The target was the ferredoxin subunit of 3-phenylpropionate/trans-cinnamate dioxygenase from Algoriphagus. The site lay mostly near its N-terminus, across a strand, a loop, a short helix and a neighbouring strand.

Target sequence: MKNFILPFPQTKLHEMFPEKEIRQVDLDGLKVGITRIGDEFFAFESTCPHRMTSLIPGDISEEKEVICPLHSYRFDLKTGAVKAGMCRELEIYPVEIVEEGLKISIPKVSN

The binder was a 113-residue nanobody, numbered sequentially here rather than by an antibody scheme.

Starting sequence: QVQLVESGGGLVQPGRSLRLSCAASGYIEGIIGMAWYRQAPGKQRELVASIVLWFRPAYADSVKGRFTISRDNGKNTVYLQMNSLKPEDTAVYYCNVHGYDYWGQGTQVTVSS

Here is the predicted structure of the unmutated complex.
Amino acid sequence: MKNFILPFPQTKLHEMFPEKEIRQVDLDGLKVGITRIGDEFFAFESTCPHRMTSLIPGDISEEKEVICPLHSYRFDLKTGAVKAGMCRELEIYPVEIVEEGLKISIPKVSN
Amino acid sequence: QVQLVESGGGLVQPGRSLRLSCAASGYIEGIIGMAWYRQAPGKQRELVASIVLWFRPAYADSVKGRFTISRDNGKNTVYLQMNSLKPEDTAVYYCNVHGYDYWGQGTQVTVSS
Repeated sequence: MKNFILPFPQTKLHEMFPEKEIRQVDLDGLKVGITRIGDEFFAFESTCPHRMTSLIPGDISEEKEVICPLHSYRFDLKTGAVKAGMCRELEIYPVEIVEEGLKISIPKVSN
Repeated sequence: QVQLVESGGGLVQPGRSLRLSCAASGYIEGIIGMAWYRQAPGKQRELVASIVLWFRPAYADSVKGRFTISRDNGKNTVYLQMNSLKPEDTAVYYCNVHGYDYWGQGTQVTVSS
């Protein structure tokens, strides 16, 4: 795993990541969606597995799912499991609040 | 190798201004964020201001409205403009690139009457 730290003041994390809004970052060429529900953060691949539509304009459900805007496929934010639809699981990335900001872990590409 | 050099610290009276600079030398692939931290004696280091790509600059509440972080396009240099300085701003200021893996030596800022 490769770790990235986005430096944000602890008291500003909620402002920078508004409730249930999806923000996109590019970590070493990987486009990652990030959302917050309460004090929890979730990071996931930003492209819907069904039709490769961006998940960034999608919605976050009360059941902690990301909802693809094209055909309303639903994916569990903790596990990536498909909750509505027929496709592969969504890739989920570990995210952790650390003293220096928000730490996100993505898979390494072996050379 | 990456080297970070902070400069611009000093002793100033309350209400005055200072501008800190952080110049990064060497090659840094894929910088997504740069930040200023400060550490007063006997206290934990705290994040003061940050610039993260795709986001607005972020500030600690204690400095918002008084400090401005900026970055020079085309150079690996970040600045911290500190206005209306207060004694509680006294600390060693550190710049950082890509989280905690790249630290400068710091620059002392002392605000006293």

All structures and binding effects below were computed, and only experiments could confirm them. Each mutant was made from, and compared with, the working design, meaning the best one up to that point. The starting nanobody could not be placed reliably on the target.

## Mutant 1: position 52

The first replacement was valine 52 to serine, in CDR2, where the old residue's partners were unknown. It was predicted to be harmful and was dropped. The mutant had no dependable placement either, so contacts could not explain the result.

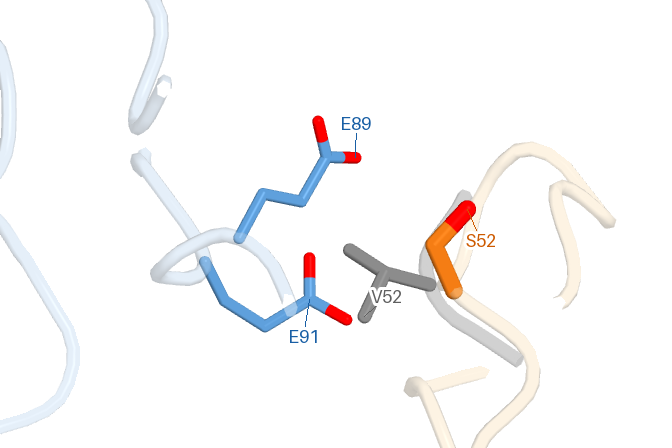
Valine 52 to serine near target Glu89 and Glu91, with the old binder laid onto the new pose, the old side chain gray, the new one orange and target residues blue. Dashes in these pictures mark polar contacts in a single prediction; some don't hold up in repeat predictions, and the text doesn't count them.

## Mutant 2: positions 55, 56 and 100

This mutant combined phenylalanine 55 to tyrosine and arginine 56 to threonine in CDR2 with tyrosine 100 to asparagine in CDR3. None had established contacts. It came out behind in the prediction, and its binding mode remained uncertain.

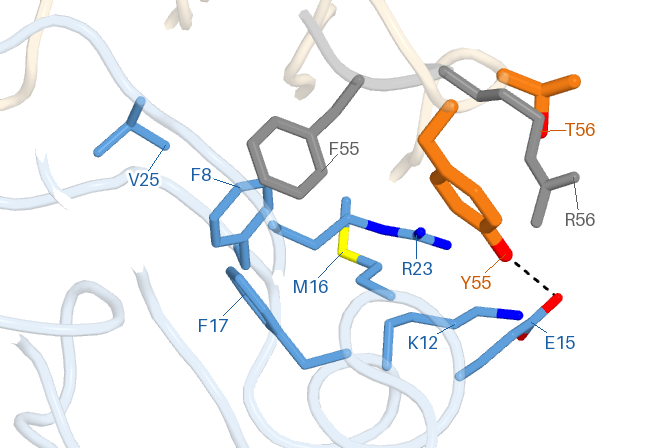
Phenylalanine 55 to tyrosine and arginine 56 to threonine, with target Phe8, Glu15, Met16, Phe17 and Arg23.

## Mutant 3: positions 32 and 56

Isoleucine 32 to arginine in CDR1 was paired with arginine 56 to tyrosine, again without known partners. The result was a poorer predicted binder. Moving a positive charge between the loops brought no clear placement, leaving the cause open.

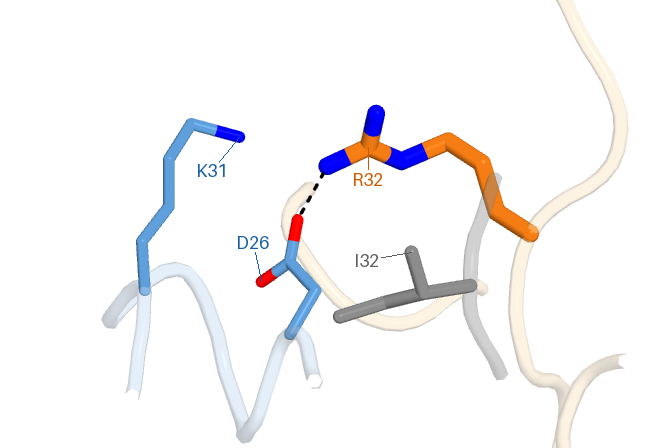
Isoleucine 32 to arginine near target Asp26 and Lys31, with the old binder laid onto the new pose.

## Mutant 4: positions 50, 59 and 100

Serine 50 to lysine and tyrosine 59 to phenylalanine, both in CDR2, came with tyrosine 100 to asparagine. What the old residues touched was unknown. Together the replacements were predicted to be harmful, and no trustworthy complex emerged to show why.

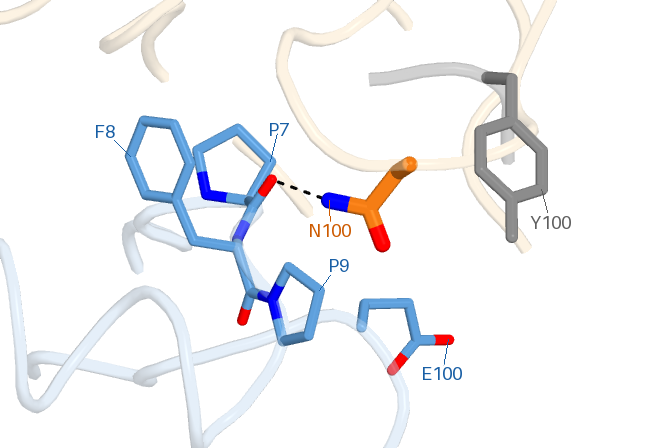
Tyrosine 100 to asparagine near target Pro7, Phe8, Pro9 and Glu100, with the old binder laid onto the new pose.

## Mutant 5: position 50

Serine 50 to proline was tried alone, with the serine's partners still undefined. The prediction put it behind the starting design. Its placement was uncertain too, though proline lacks a backbone NH and may have disturbed the nanobody's strand here.

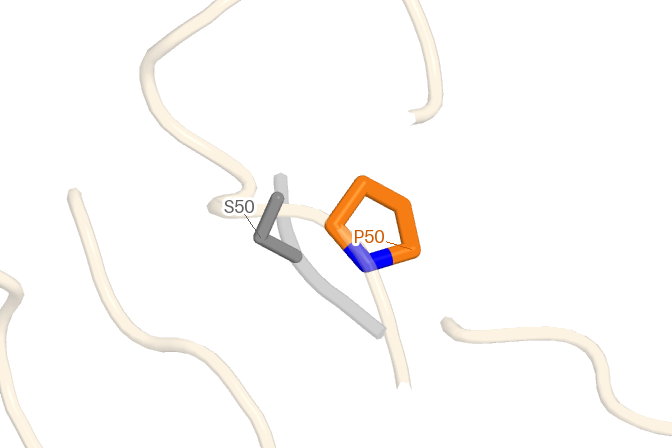
Serine 50 to proline, with the old binder laid onto the new pose and no target residue close enough to draw.

## Mutant 6: position 30

Glycine 30 to asparagine added a side chain in CDR1, at a position with no established contact. This mutant came out ahead in the prediction and became the working design.

The nanobody now had a credible placement, yet its Asn30 made no consistent contact with the target. Asparagine is less flexible than glycine and may have steadied the loop, but the contacts did not explain the gain.

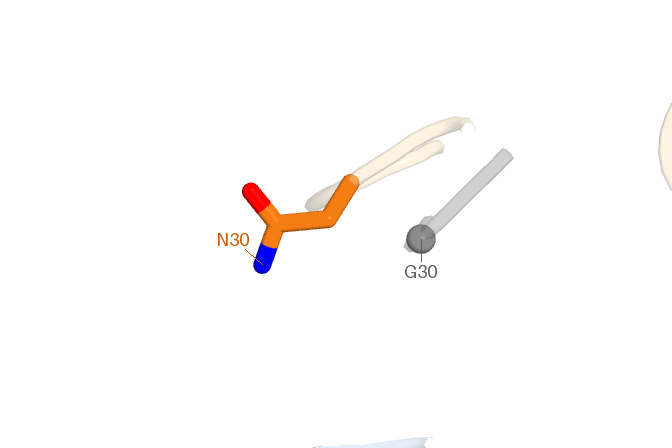
Glycine 30 to asparagine, with no target residue close enough to draw.

## Mutant 7: position 29

Next came glutamate 29 to serine, at a CDR1 residue with no lasting hold on the target. It was a poorer predicted binder, so the glutamate stayed. The placement became unreliable again, perhaps through an indirect effect on the loop.

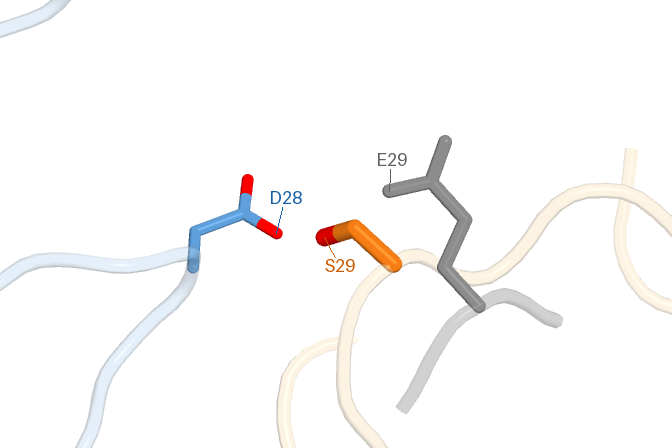
Glutamate 29 to serine, with target Asp28.

## Mutant 8: positions 55 and 57

Phenylalanine 55 to valine was combined with proline 57 to tryptophan in CDR2. The phenylalanine had nestled among target Phe8, Met16, Phe17, Arg23 and Val25, while the proline only grazed target Met16.

The pair fell far behind in the prediction, and the defined binding mode was lost. Valine probably underfilled this largely hydrophobic patch, although removing the proline could also have reshaped the loop.

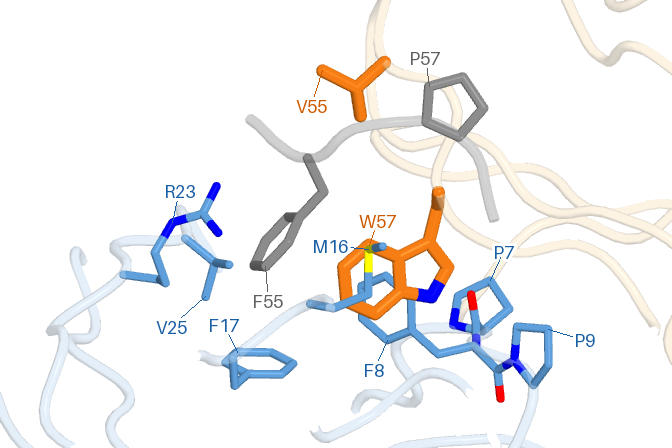
Phenylalanine 55 to valine and proline 57 to tryptophan, laid onto the earlier design's pose, with target Phe8, Met16, Phe17 and Arg23.

## Mutant 9: position 52

Valine 52 to isoleucine added one carbon to a side chain resting against target Pro7 and Phe8. It was predicted to be very harmful, and the mutant could not be placed with confidence. Since serine had also lost here, the position seemed to need valine's particular size and nonpolar character.

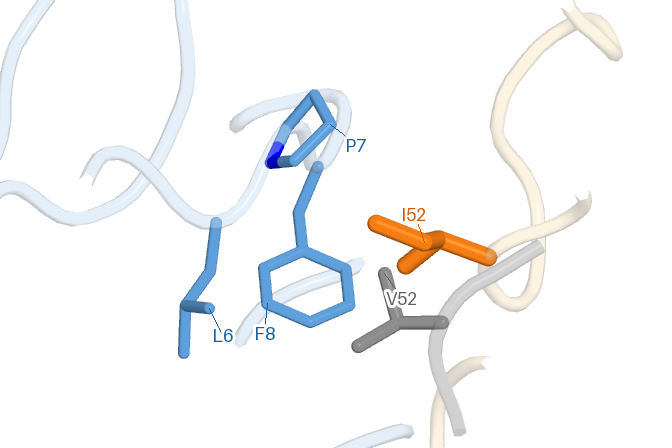
Valine 52 to isoleucine, with target Leu6, Pro7 and Phe8.

## Mutant 10: positions 50, 58 and 59

The CDR2 replacements were serine 50 to valine, alanine 58 to methionine and tyrosine 59 to glycine. The serine had lain against target Pro7 and hydrogen-bonded to its backbone. The alanine had touched target Pro9, and the tyrosine had brushed target Pro9 and Lys12.

This was a much poorer predicted binder, without a reliable placement. Valine could not supply the serine's hydroxyl, but crowding by methionine or loosening by glycine was also plausible.

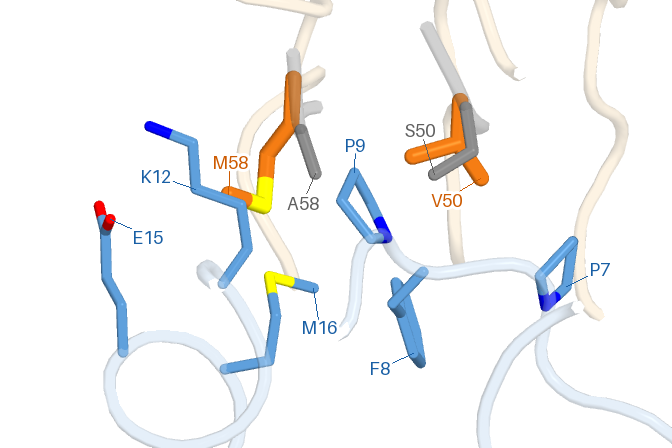
Alanine 58 to methionine and serine 50 to valine, with target Pro7, Phe8, Pro9, Lys12 and Met16.

## Mutant 11: positions 55, 58 and 59

Phenylalanine 55 to isoleucine came with alanine 58 to threonine and tyrosine 59 to valine. The old ring had occupied the patch around target Phe8, with the other two residues beside target Pro9.

The mutant came out far behind in the prediction, and its contacts could not be trusted. Isoleucine may have been a poor substitute for a flat ring, though any of these β-branched residues could have contributed.

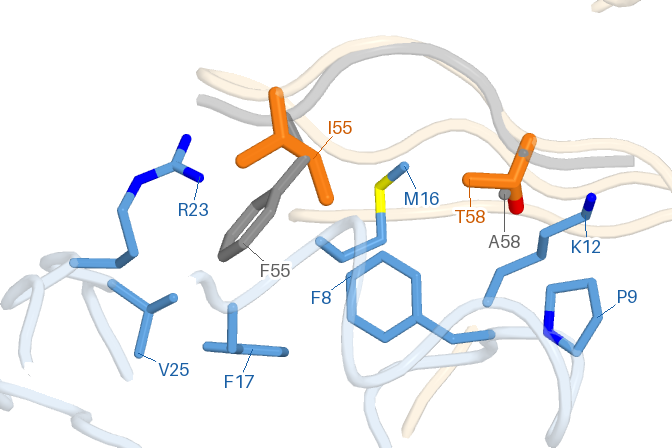
Phenylalanine 55 to isoleucine and alanine 58 to threonine, laid onto the earlier design's pose, with target Phe8, Pro9, Met16 and Phe17.

## Mutant 12: positions 50 and 54

Serine 50 to threonine was paired with tryptophan 54 to leucine in CDR2. The serine had hydrogen-bonded to target Pro7. The tryptophan had leaned on target Val25 and Asp26, with a backbone hydrogen bond to target Arg23.

Predicted binding was far poorer, and the placement became uncertain. Threonine kept a hydroxyl, but its extra methyl may have crowded the site. The leucine's share could not be separated.

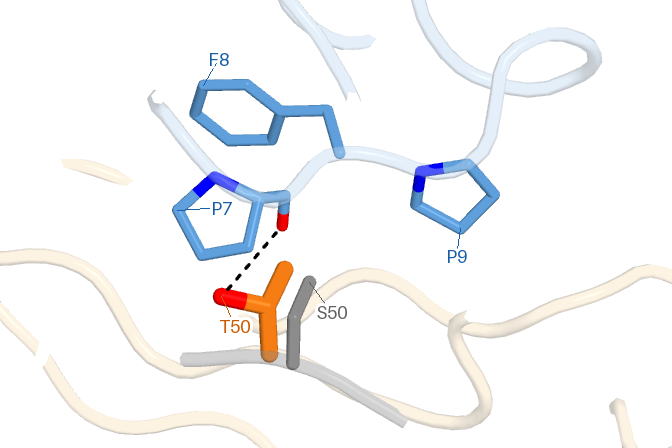
Serine 50 to threonine, with target Pro7, Phe8 and Pro9.

## Mutant 13: position 35

Alanine 35 to lysine changed a CDR1 residue that had sat against target Pro7. The prediction rated it very harmful, and the working design stood. No convincing complex remained, probably because a long, charged side chain could not fit where a methyl had met the proline ring.

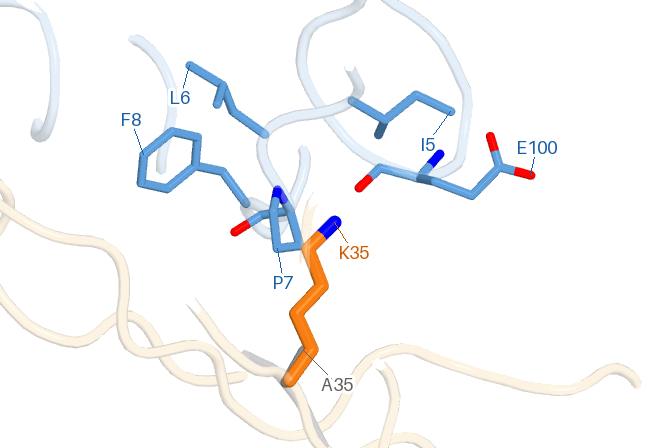
Alanine 35 to lysine, laid onto the earlier design's pose, with target Ile5, Leu6, Pro7, Phe8 and Glu100.

## Mutant 14: positions 32 and 54

This mutant joined isoleucine 32 to tyrosine with tryptophan 54 to glycine. The isoleucine had touched only target Leu6, while the tryptophan had covered target Val25 and Asp26. It was a far better predicted binder, and both replacements entered the working design.

Binder Tyr32 lay against target Phe4, Ile5, Leu6 and Leu27 and hydrogen-bonded to the backbone of Ile5. Binder Gly54 gave up the tryptophan's packing but kept the backbone hydrogen bond to target Arg23. The tyrosine's broad ring plausibly suited this hydrophobic strand, though the glycine may have helped by making room or relaxing the turn. Neither was tested alone.

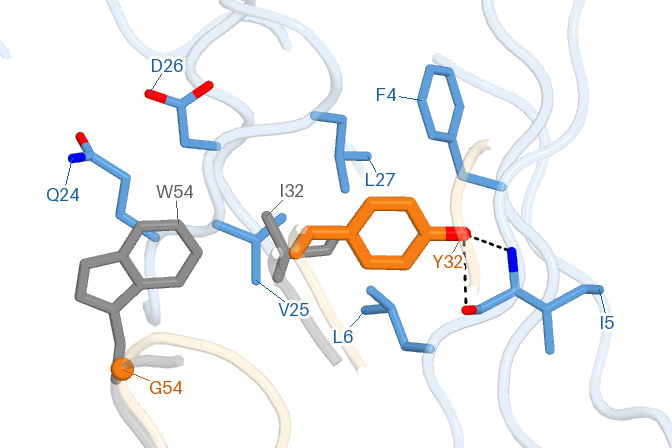
Isoleucine 32 to tyrosine and tryptophan 54 to glycine, with target Phe4, Ile5, Leu6, Val25, Asp26 and Leu27.

## Mutant 15: positions 32, 50 and 55

Tyrosine 32 to methionine, serine 50 to aspartate and phenylalanine 55 to methionine were made together. The old residues had engaged the target's first strand, its Pro7 and the patch around its Phe8, respectively.

The combination was predicted to be very harmful and left the binding mode unresolved. Trading both rings for flexible chains could have weakened packing, and aspartate may have buried a charge beside a backbone carbonyl.

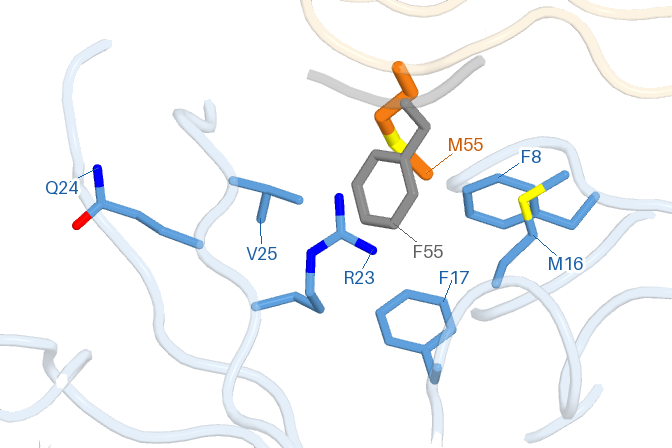
Phenylalanine 55 to methionine, laid onto the earlier design's pose, with target Phe8, Met16, Phe17, Arg23 and Val25.

## Mutant 16: positions 29 and 55

Glutamate 29 to lysine accompanied phenylalanine 55 to glutamine. The glutamate had only skimmed target Asp28, whereas the phenylalanine still filled its hydrophobic patch.

The mutant finished far behind in the prediction, with no dependable placement. A polar amide probably suited the patch poorly. However, removing the glutamate alone had already been unfavorable, so both replacements may have mattered.

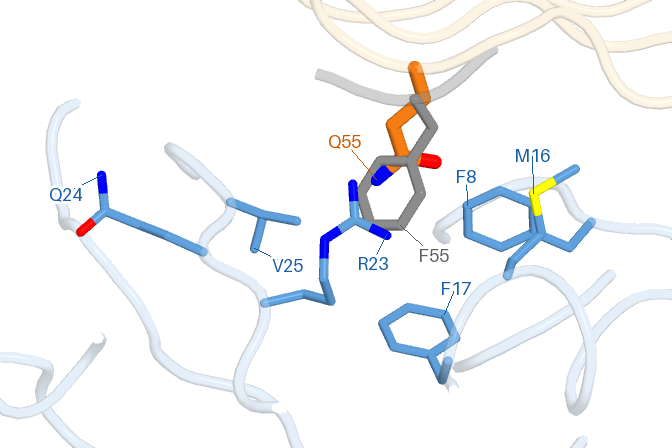
Phenylalanine 55 to glutamine, laid onto the earlier design's pose, with target Phe8, Met16, Phe17, Arg23 and Val25.

## Mutant 17: positions 33, 56 and 98

The replacements were glycine 33 to alanine in CDR1, arginine 56 to glutamate in CDR2 and histidine 98 to asparagine in CDR3. The glycine had made no regular contact. The arginine had formed a salt bridge with target Glu15 and touched target Met16, and the histidine had rested on target Ile5 and Pro7. The set was predicted to be helpful and was kept.

Binder Ala33 now met target Pro7, while binder Asn98 retained only a faint contact with target Ile5. Binder Glu56 stayed against target Met16 but formed its salt bridge with target Arg23. With both an acid and a base nearby, either charge could find a partner. The new pairing or the added methyl might explain the gain, but neither was isolated.

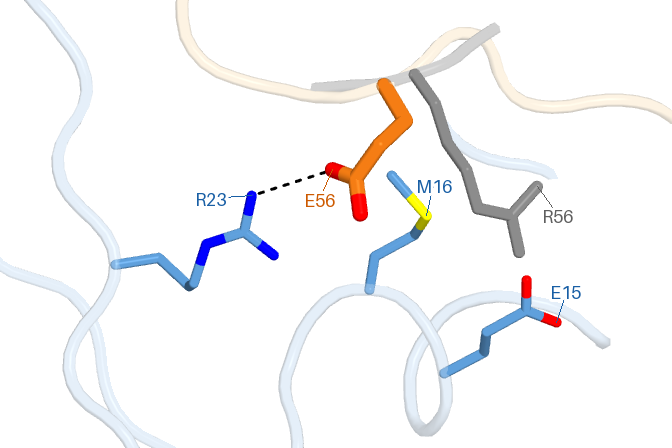
Arginine 56 to glutamate, with target Glu15, Met16 and Arg23.

## What the predictions favored

Mutant 17 was the best design overall, a far better predicted binder than the start, with a confidently modelled interface. It carried Asn30, Tyr32, Ala33, Gly54, Glu56 and Asn98.

Final sequence: QVQLVESGGGLVQPGRSLRLSCAASGYIENIYAMAWYRQAPGKQRELVASIVLGFEPAYADSVKGRFTISRDNGKNTVYLQMNSLKPEDTAVYYCNVNGYDYWGQGTQVTVSS

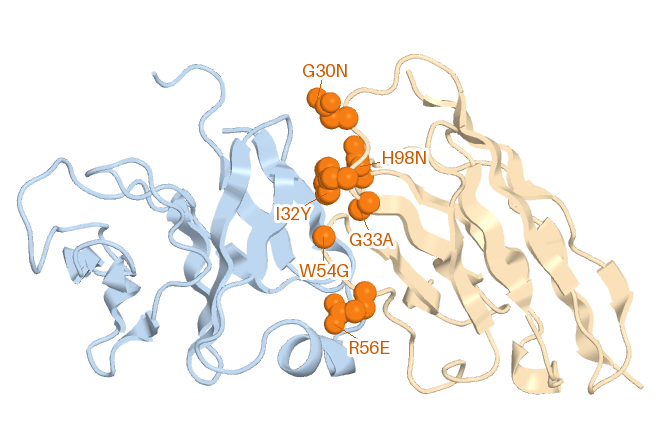
The whole final complex, with the target pale blue, the binder pale orange and side chains that differ from the start as orange spheres.

The predictions favored a close, mostly nonpolar fit around target Pro7 and Phe8. Binder Ala33, Ala35, Ser50, Val52 and framework Leu47 surrounded that proline, with the serine bonding to its backbone. Aromatic side chains flanked this centre: binder Tyr32 along target Phe4 to Leu6 and Leu27, and binder Phe55 against target Phe8, Met16, Phe17 and Arg23. Every mutant lacking that phenylalanine lost ground, though each also had other replacements.

Polar residues suited the edges. Binder Asn30, helpful on its own in the prediction, ended up against target Asp28. Binder Glu56 paired with target Arg23, and framework Asp61 paired with target Lys12, although binder Lys64 left an untested like charge close to that lysine.

The predictions argued against a long charged residue at binder position 35, against either serine or isoleucine at 52, and against removing Glu29. More tentatively, they discouraged anything bulkier than serine at 50 and giving up either ring. Overall, they favored small side chains around the target's Pro7, aromatic rings on the neighbouring hydrophobic patches and complementary charges at the rim.